A lone tyrosine sat among the leucines, valines and glutamines of a helical patch on the target, an Hpt domain-containing protein from Methylophaga sp. The binder was a nanobody, numbered sequentially along its chain. All structures and binding effects were computed, and experiment might contradict them.

Target sequence: MEKIMDNKMLFDKAQLLGRVDNDTVLVEQLMSLYIKQLSQMIESLKEALVLEDKRQVLSLAHKIKGSSVTICCQLISQKAAEIENHLINDNFNVAFIKDFISQIEHDARQFSSLLKDN

Starting nanobody: QVQLQESGGGLVQAGGSLRVSCAASGRISGFYAMAWFRQAPGKEREFLAAMSSDGRATYGDSVRGRFTISRDYAKNSVDLQLDGLRPEDTAVYYCAAILVLGGNPDYDNVAYWGQGTQVTVSS

The nanobody's F31 and Y32 (CDR1) and L99 and L101 (CDR3) lay on this largely hydrophobic surface, while its N104 and D106 reached the target's Q37 and K36, respectively. Every change below was to the nanobody's working design, the best so far.

The first variant combined Y to G at position 32, L to I at 99, L to K at 101 and D to S at 106. The old residues touched, respectively, the target's L26; L26, Q29 and L30; L33, Y34, T70 and I71; and L33 and K36. Relative to the working design, the predicted interaction was far weaker. No reliable pose emerged, plausibly because so much packing was disturbed together.

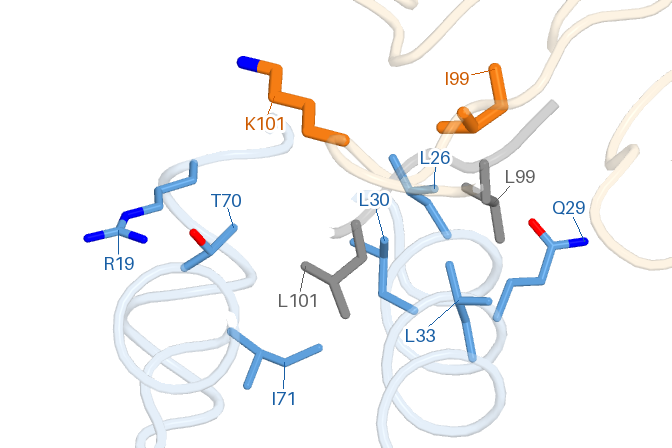
L to K at 101 and L to I at 99, overlaid on the earlier pose near target L26, L30, L33 and T70, with old side chains gray, new ones orange and target residues blue. Each close-up shows one of several predicted models, with close polar atoms joined by dashes; a bond that most other predictions lack is treated as absent in the text.

D to E at position 108 lengthened a CDR3 acid that grazed target K36. When this was modeled, the complex was essentially unaffected. The glutamate formed a salt bridge with K36, perhaps too exposed to water to add much, and was not kept.

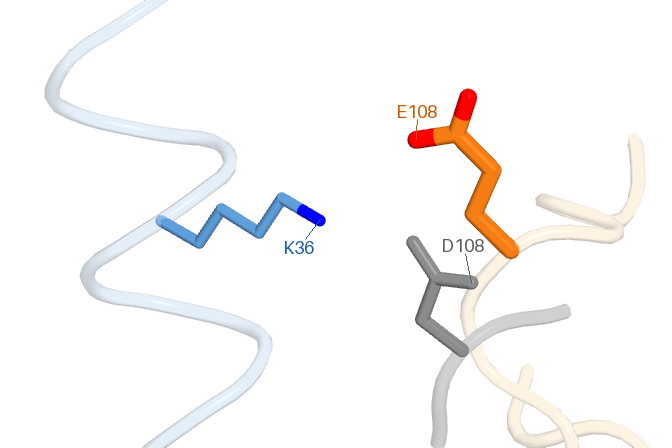
D to E at 108, with target K36.

Y to I at position 112 replaced a CDR3 residue without lasting target contact. Placed in the working design, it shifted predicted binding favorably and was carried forward. The isoleucine made no lasting contact either, leaving the gain unexplained.

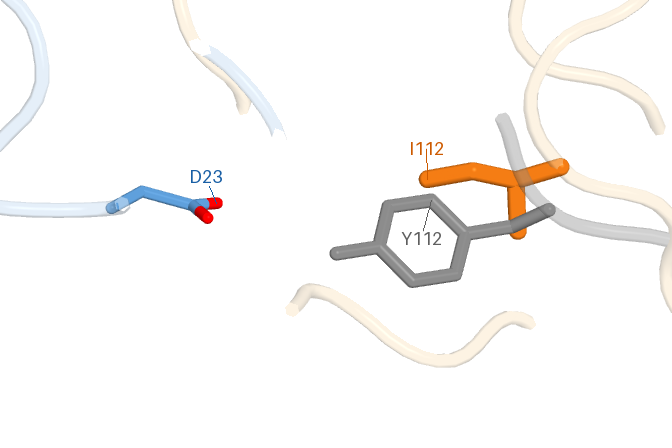
Y to I at 112, with target D23.

S to I at position 29 came with F to P at 31. The serine brushed target V20 and L26, and the phenylalanine lay against L16, V20, L30 and T70. With both made, predicted recognition deteriorated sharply. The complex could not be placed confidently; proline may have both emptied the ring's space and constrained CDR1.

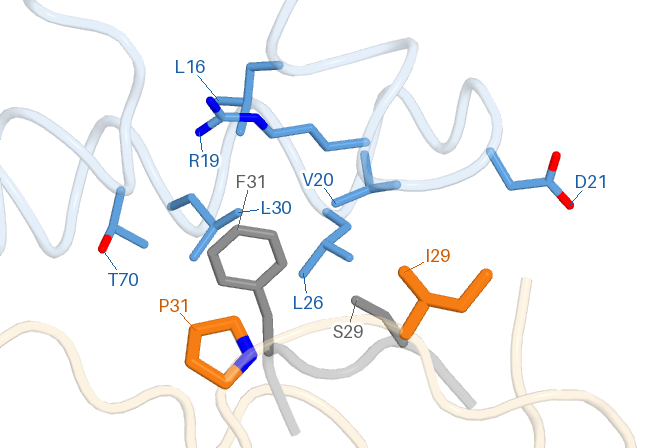
F to P at 31 and S to I at 29, with target L16, V20, L26 and L30.

Next came R to S at position 27, Y to S at 32, L to K at 99 and G to T at 102. R27 had paired with target D21, Y32 and L99 shared target L26, and G102 had no steady partner. The computed interaction became much weaker, with no dependable pose. Putting polar groups against the target's leucines was a likely contributor.

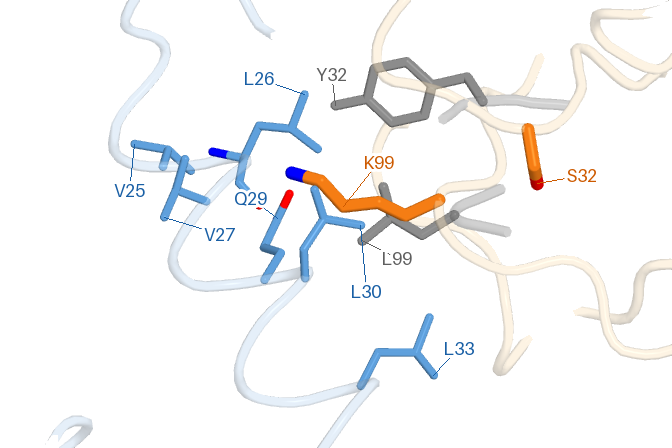
L to K at 99 and Y to S at 32, overlaid on the earlier pose near target L26, Q29 and L30.

S to R at position 29 and Y to H at 32 altered residues that skimmed target V20 and L26 and rested on L26, respectively. The modeled complex was destabilized. Yet the arginine hydrogen-bonded to the target's R19 backbone, packed against V20 and paired with D21, while histidine still met L26 and the nanobody's L101 gained L30. Added contacts did not ensure improvement; histidine may have covered the leucine less well.

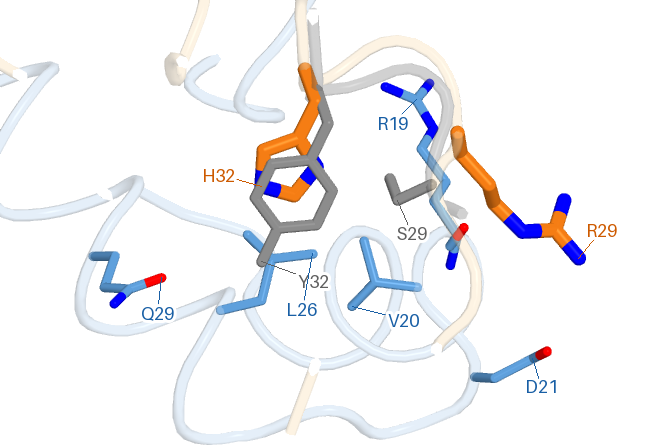
S to R at 29 and Y to H at 32, with target R19, V20, D21 and L26.

Another variant joined S to M at position 29, F to W at 31, L to R at 99 and L to I at 101. The serine had been peripheral, while the others covered the target from V20 through L30 and L33 to T70. Together they shifted predicted binding very unfavorably. No trustworthy pose remained, possibly owing to crowding or to arginine's charge among the leucines.

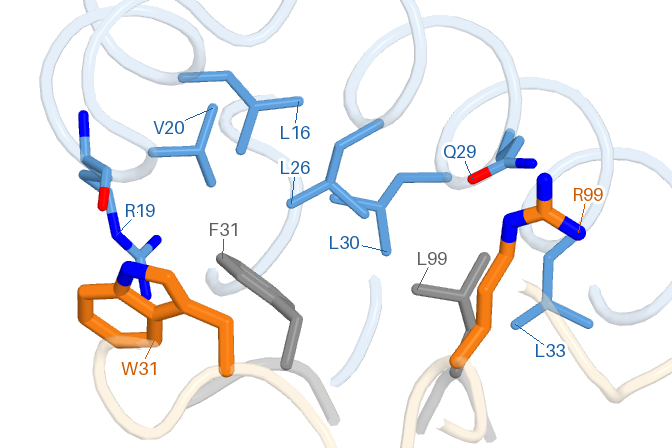
F to W at 31 and L to R at 99, overlaid on the earlier pose near target V20, L26 and L30.

F to D at position 31, Y to W at 32, L to D at 101 and N to F at 109 followed. The first three had lain on the hydrophobic patch, including target L30, L26 and Y34, and N109 grazed L33. Recognition was predicted to deteriorate severely. The pose was uncertain, consistent with the cost of burying carboxylates against nonpolar side chains.

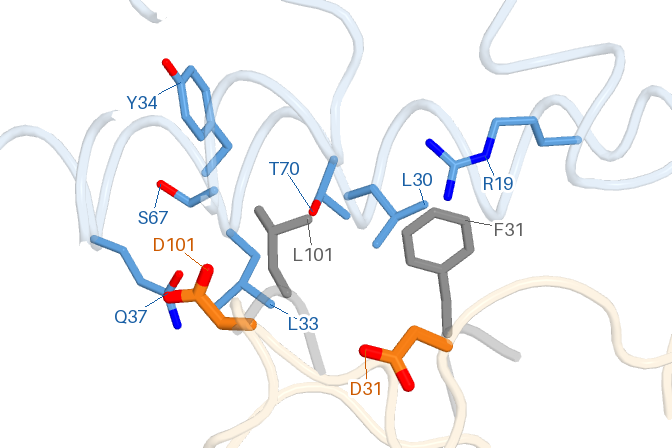
L to D at 101 and F to D at 31, overlaid on the earlier pose near target L30, Y34 and T70.

L to K at position 101 was then tried alone, replacing the leucine lodged against target L33, Y34, T70 and I71. Against the working design, the predicted interaction was far weaker, without a credible pose. This change was thus sufficient by itself, probably because the hollow offered no acid to offset lysine's charge.

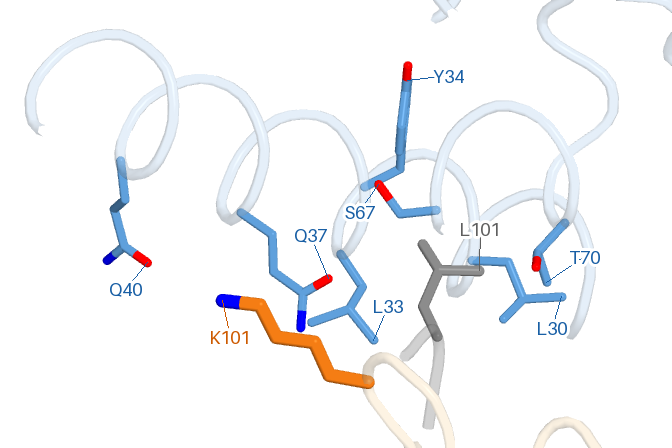
L to K at 101, overlaid on the earlier pose near target L33, Y34 and T70.

L to F at position 101 put a ring in the same spot beside target Y34. When modeled, it destabilized the complex. Phenylalanine kept leucine's partners, adding S67 and a backbone hydrogen bond to Q37, but the nanobody's L99 lost target L26. The extra bulk may have nudged the loop out of place.

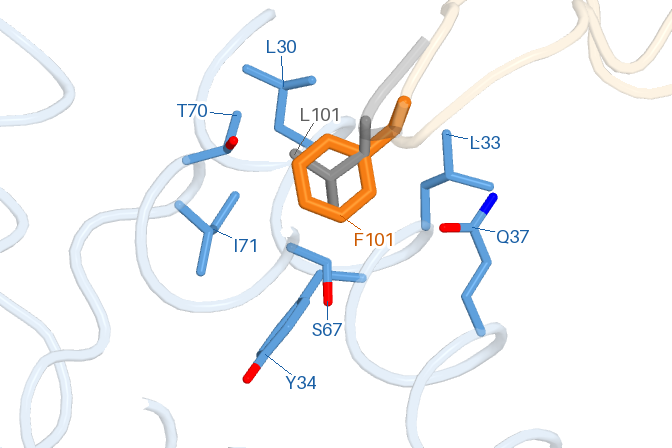
L to F at 101, with target L33, Y34, Q37, S67 and T70.

Y to N at position 32 and A to N at 111, in CDR3, replaced residues that leaned on target L26 and brushed Q29, respectively. The pair shifted computed binding unfavorably. Neither asparagine held a contact, and the nanobody's L101 traded target T70 for L30. Uncovering L26 was a plausible cause.

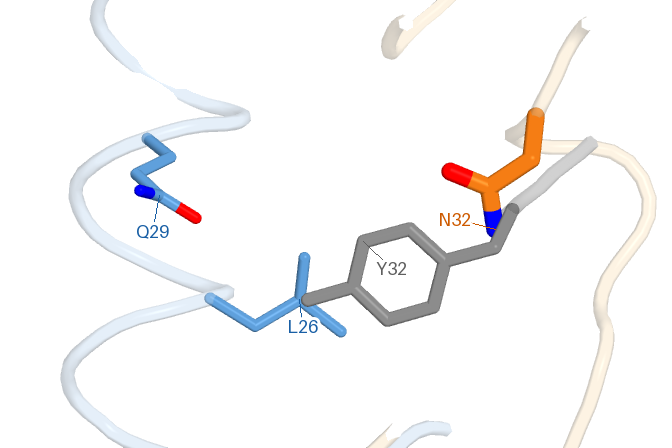
Y to N at 32, with target L26 and Q29.

L to W at position 101 set the largest side chain where leucine met target L33, Y34, T70 and I71. Predicted recognition deteriorated greatly, and no convincing pose was found. Taken with phenylalanine, this suggested a hollow of limited size.

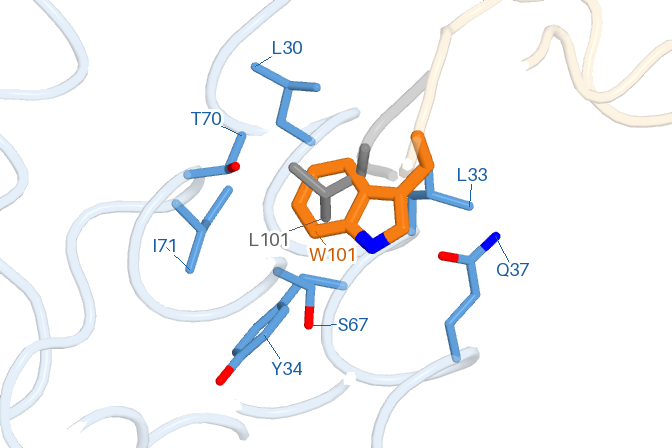
L to W at 101, with target L33, Y34, T70 and I71.

R to E at position 27 reversed the CDR1 charge paired with target D21, alongside A to S at 111, which had skimmed Q29. The predicted interaction was weaker than the working design's. Neither new residue held a contact, although the nanobody's L101 gained target L30. Replacing a salt bridge with like charges probably contributed.

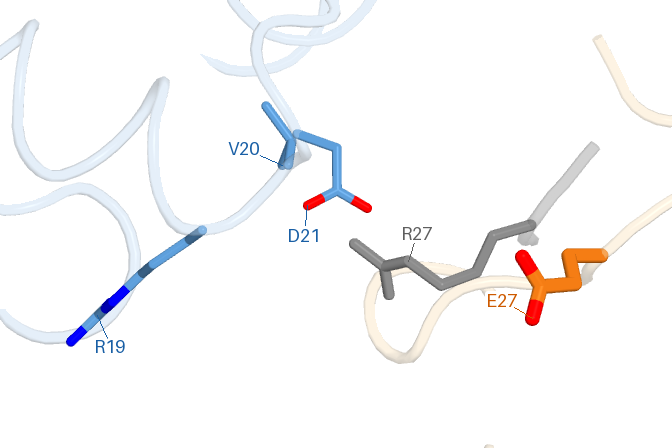
R to E at 27, with target R19, V20 and D21.

Y to R at position 32, alone, removed the ring resting on target L26. The modeled complex was strongly destabilized and had no reliable pose. A flexible, charged side chain was presumably a poor cover for leucine.

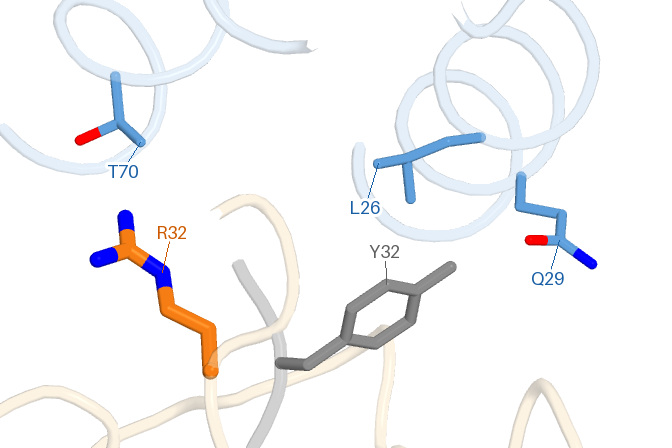
Y to R at 32, overlaid on the earlier pose near target L26 and Q29.

R to S at position 56, in CDR2, accompanied P to V at 105, Y to E at 107 and D to N at 108, all lacking steady target contact. The set left predicted binding about where it was and was not kept. The replacements also stayed clear, which likely explained the tolerance, though the nanobody's L99 lost target L26.

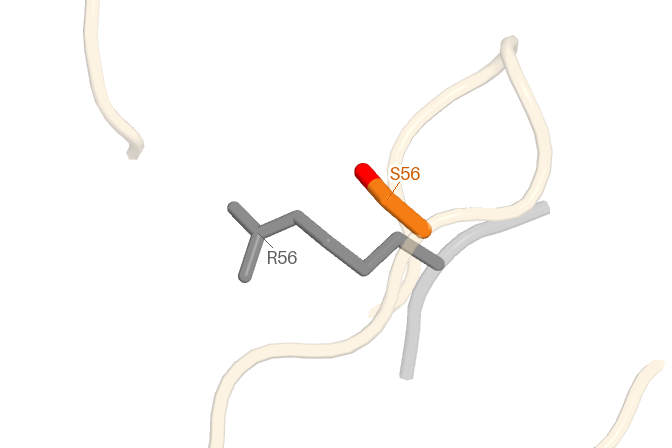
R to S at 56, with no target residue close enough to draw.

N to T at position 109 changed a residue that just reached target L33. Recognition deteriorated in the prediction. Threonine packed against L33 and the nanobody's L101 gained L30, so the contacts did not account for the loss.

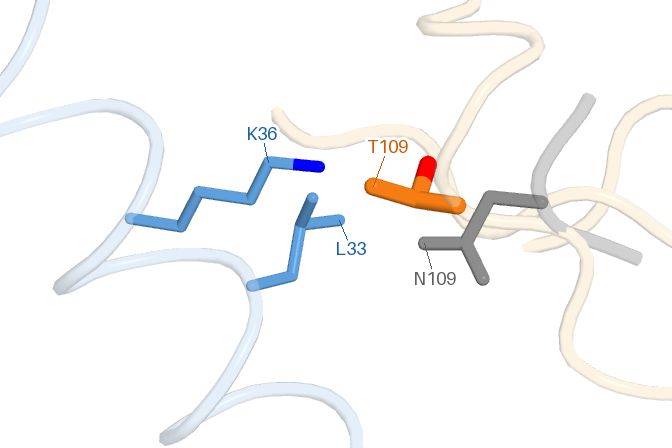
N to T at 109, with target L33 and K36.

Y to E at position 107 was paired with I to Y at 112, restoring the original tyrosine; neither outgoing residue steadily touched the target. The predicted interaction was stronger, and both were carried forward. The nanobody's Y112 and Y32 now hydrogen-bonded to target Q29, although F31 lost target L16, L99 lost L26 and L101 lost I71. E107 held no contact, yet was now the only difference from the start, so it may have acted through loop shape.

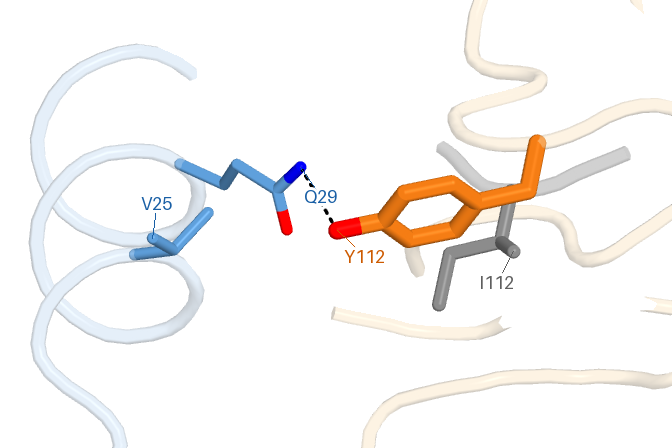
I to Y at 112, with target V25 and Q29.

A to T at position 57, L to V at 99, N to D at 104 and N to D at 109 came together. A57 and N104 had no steady partner by then, L99 lay on target Q29, L30 and L33, and N109 grazed L33 and K36. The modeled complex was stabilized, and all were kept. Valine preserved leucine's contacts, D109 formed a salt bridge with K36, and L101 gained a backbone hydrogen bond to Q37; T57 and D104 stayed clear. The charge pair may have helped, but no change was isolated.

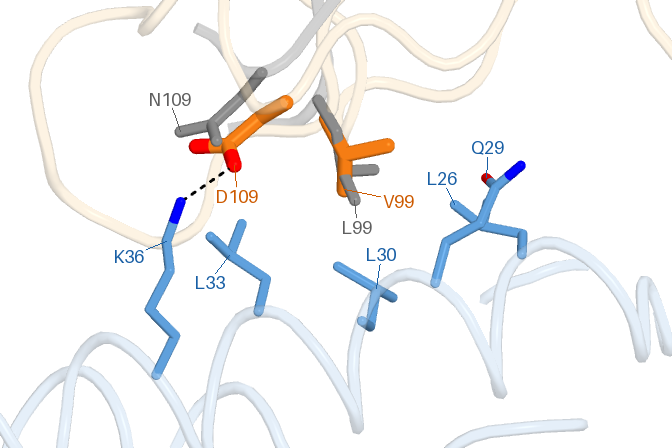
L to V at 99 and N to D at 109, with target Q29, L30, L33 and K36.

That variant was the overall best, with a confidently modeled interface and predicted binding far better than the start's. It carried T57, V99, D104, E107 and D109.

Final nanobody: QVQLQESGGGLVQAGGSLRVSCAASGRISGFYAMAWFRQAPGKEREFLAAMSSDGRTTYGDSVRGRFTISRDYAKNSVDLQLDGLRPEDTAVYYCAAIVVLGGDPDEDDVAYWGQGTQVTVSS

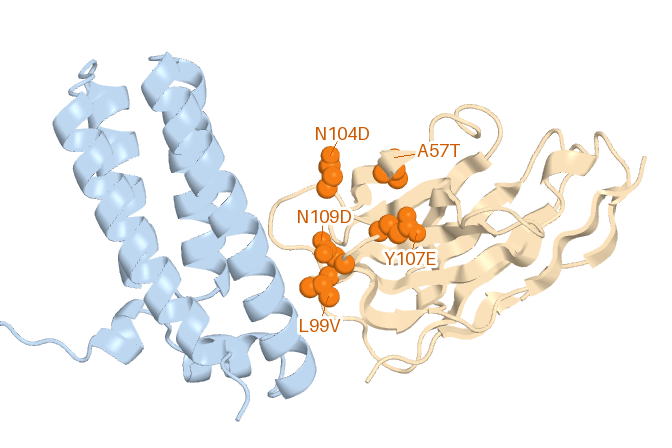
The final complex, target pale blue and nanobody pale orange, with side chains differing from the start as orange spheres.

The predictions favored hydrophobic cover of the target's helices, with polar pairing at the edges. Nanobody position 101 suited leucine against target L33, Y34, S67 and T70; lysine and aromatic rings fared worse. Position 32 favored tyrosine, covering L26 and hydrogen-bonding to Q29. On evidence from combined changes only, position 31 suited phenylalanine over V20, L26, L30 and T70, position 99 a leucine or valine over Q29, L30 and L33, and position 109 an acid facing K36. The things to avoid were charge or extra bulk on the hydrophobic patch, probably an acid at position 27 near target D21, and assuming that added contacts meant stronger predicted binding.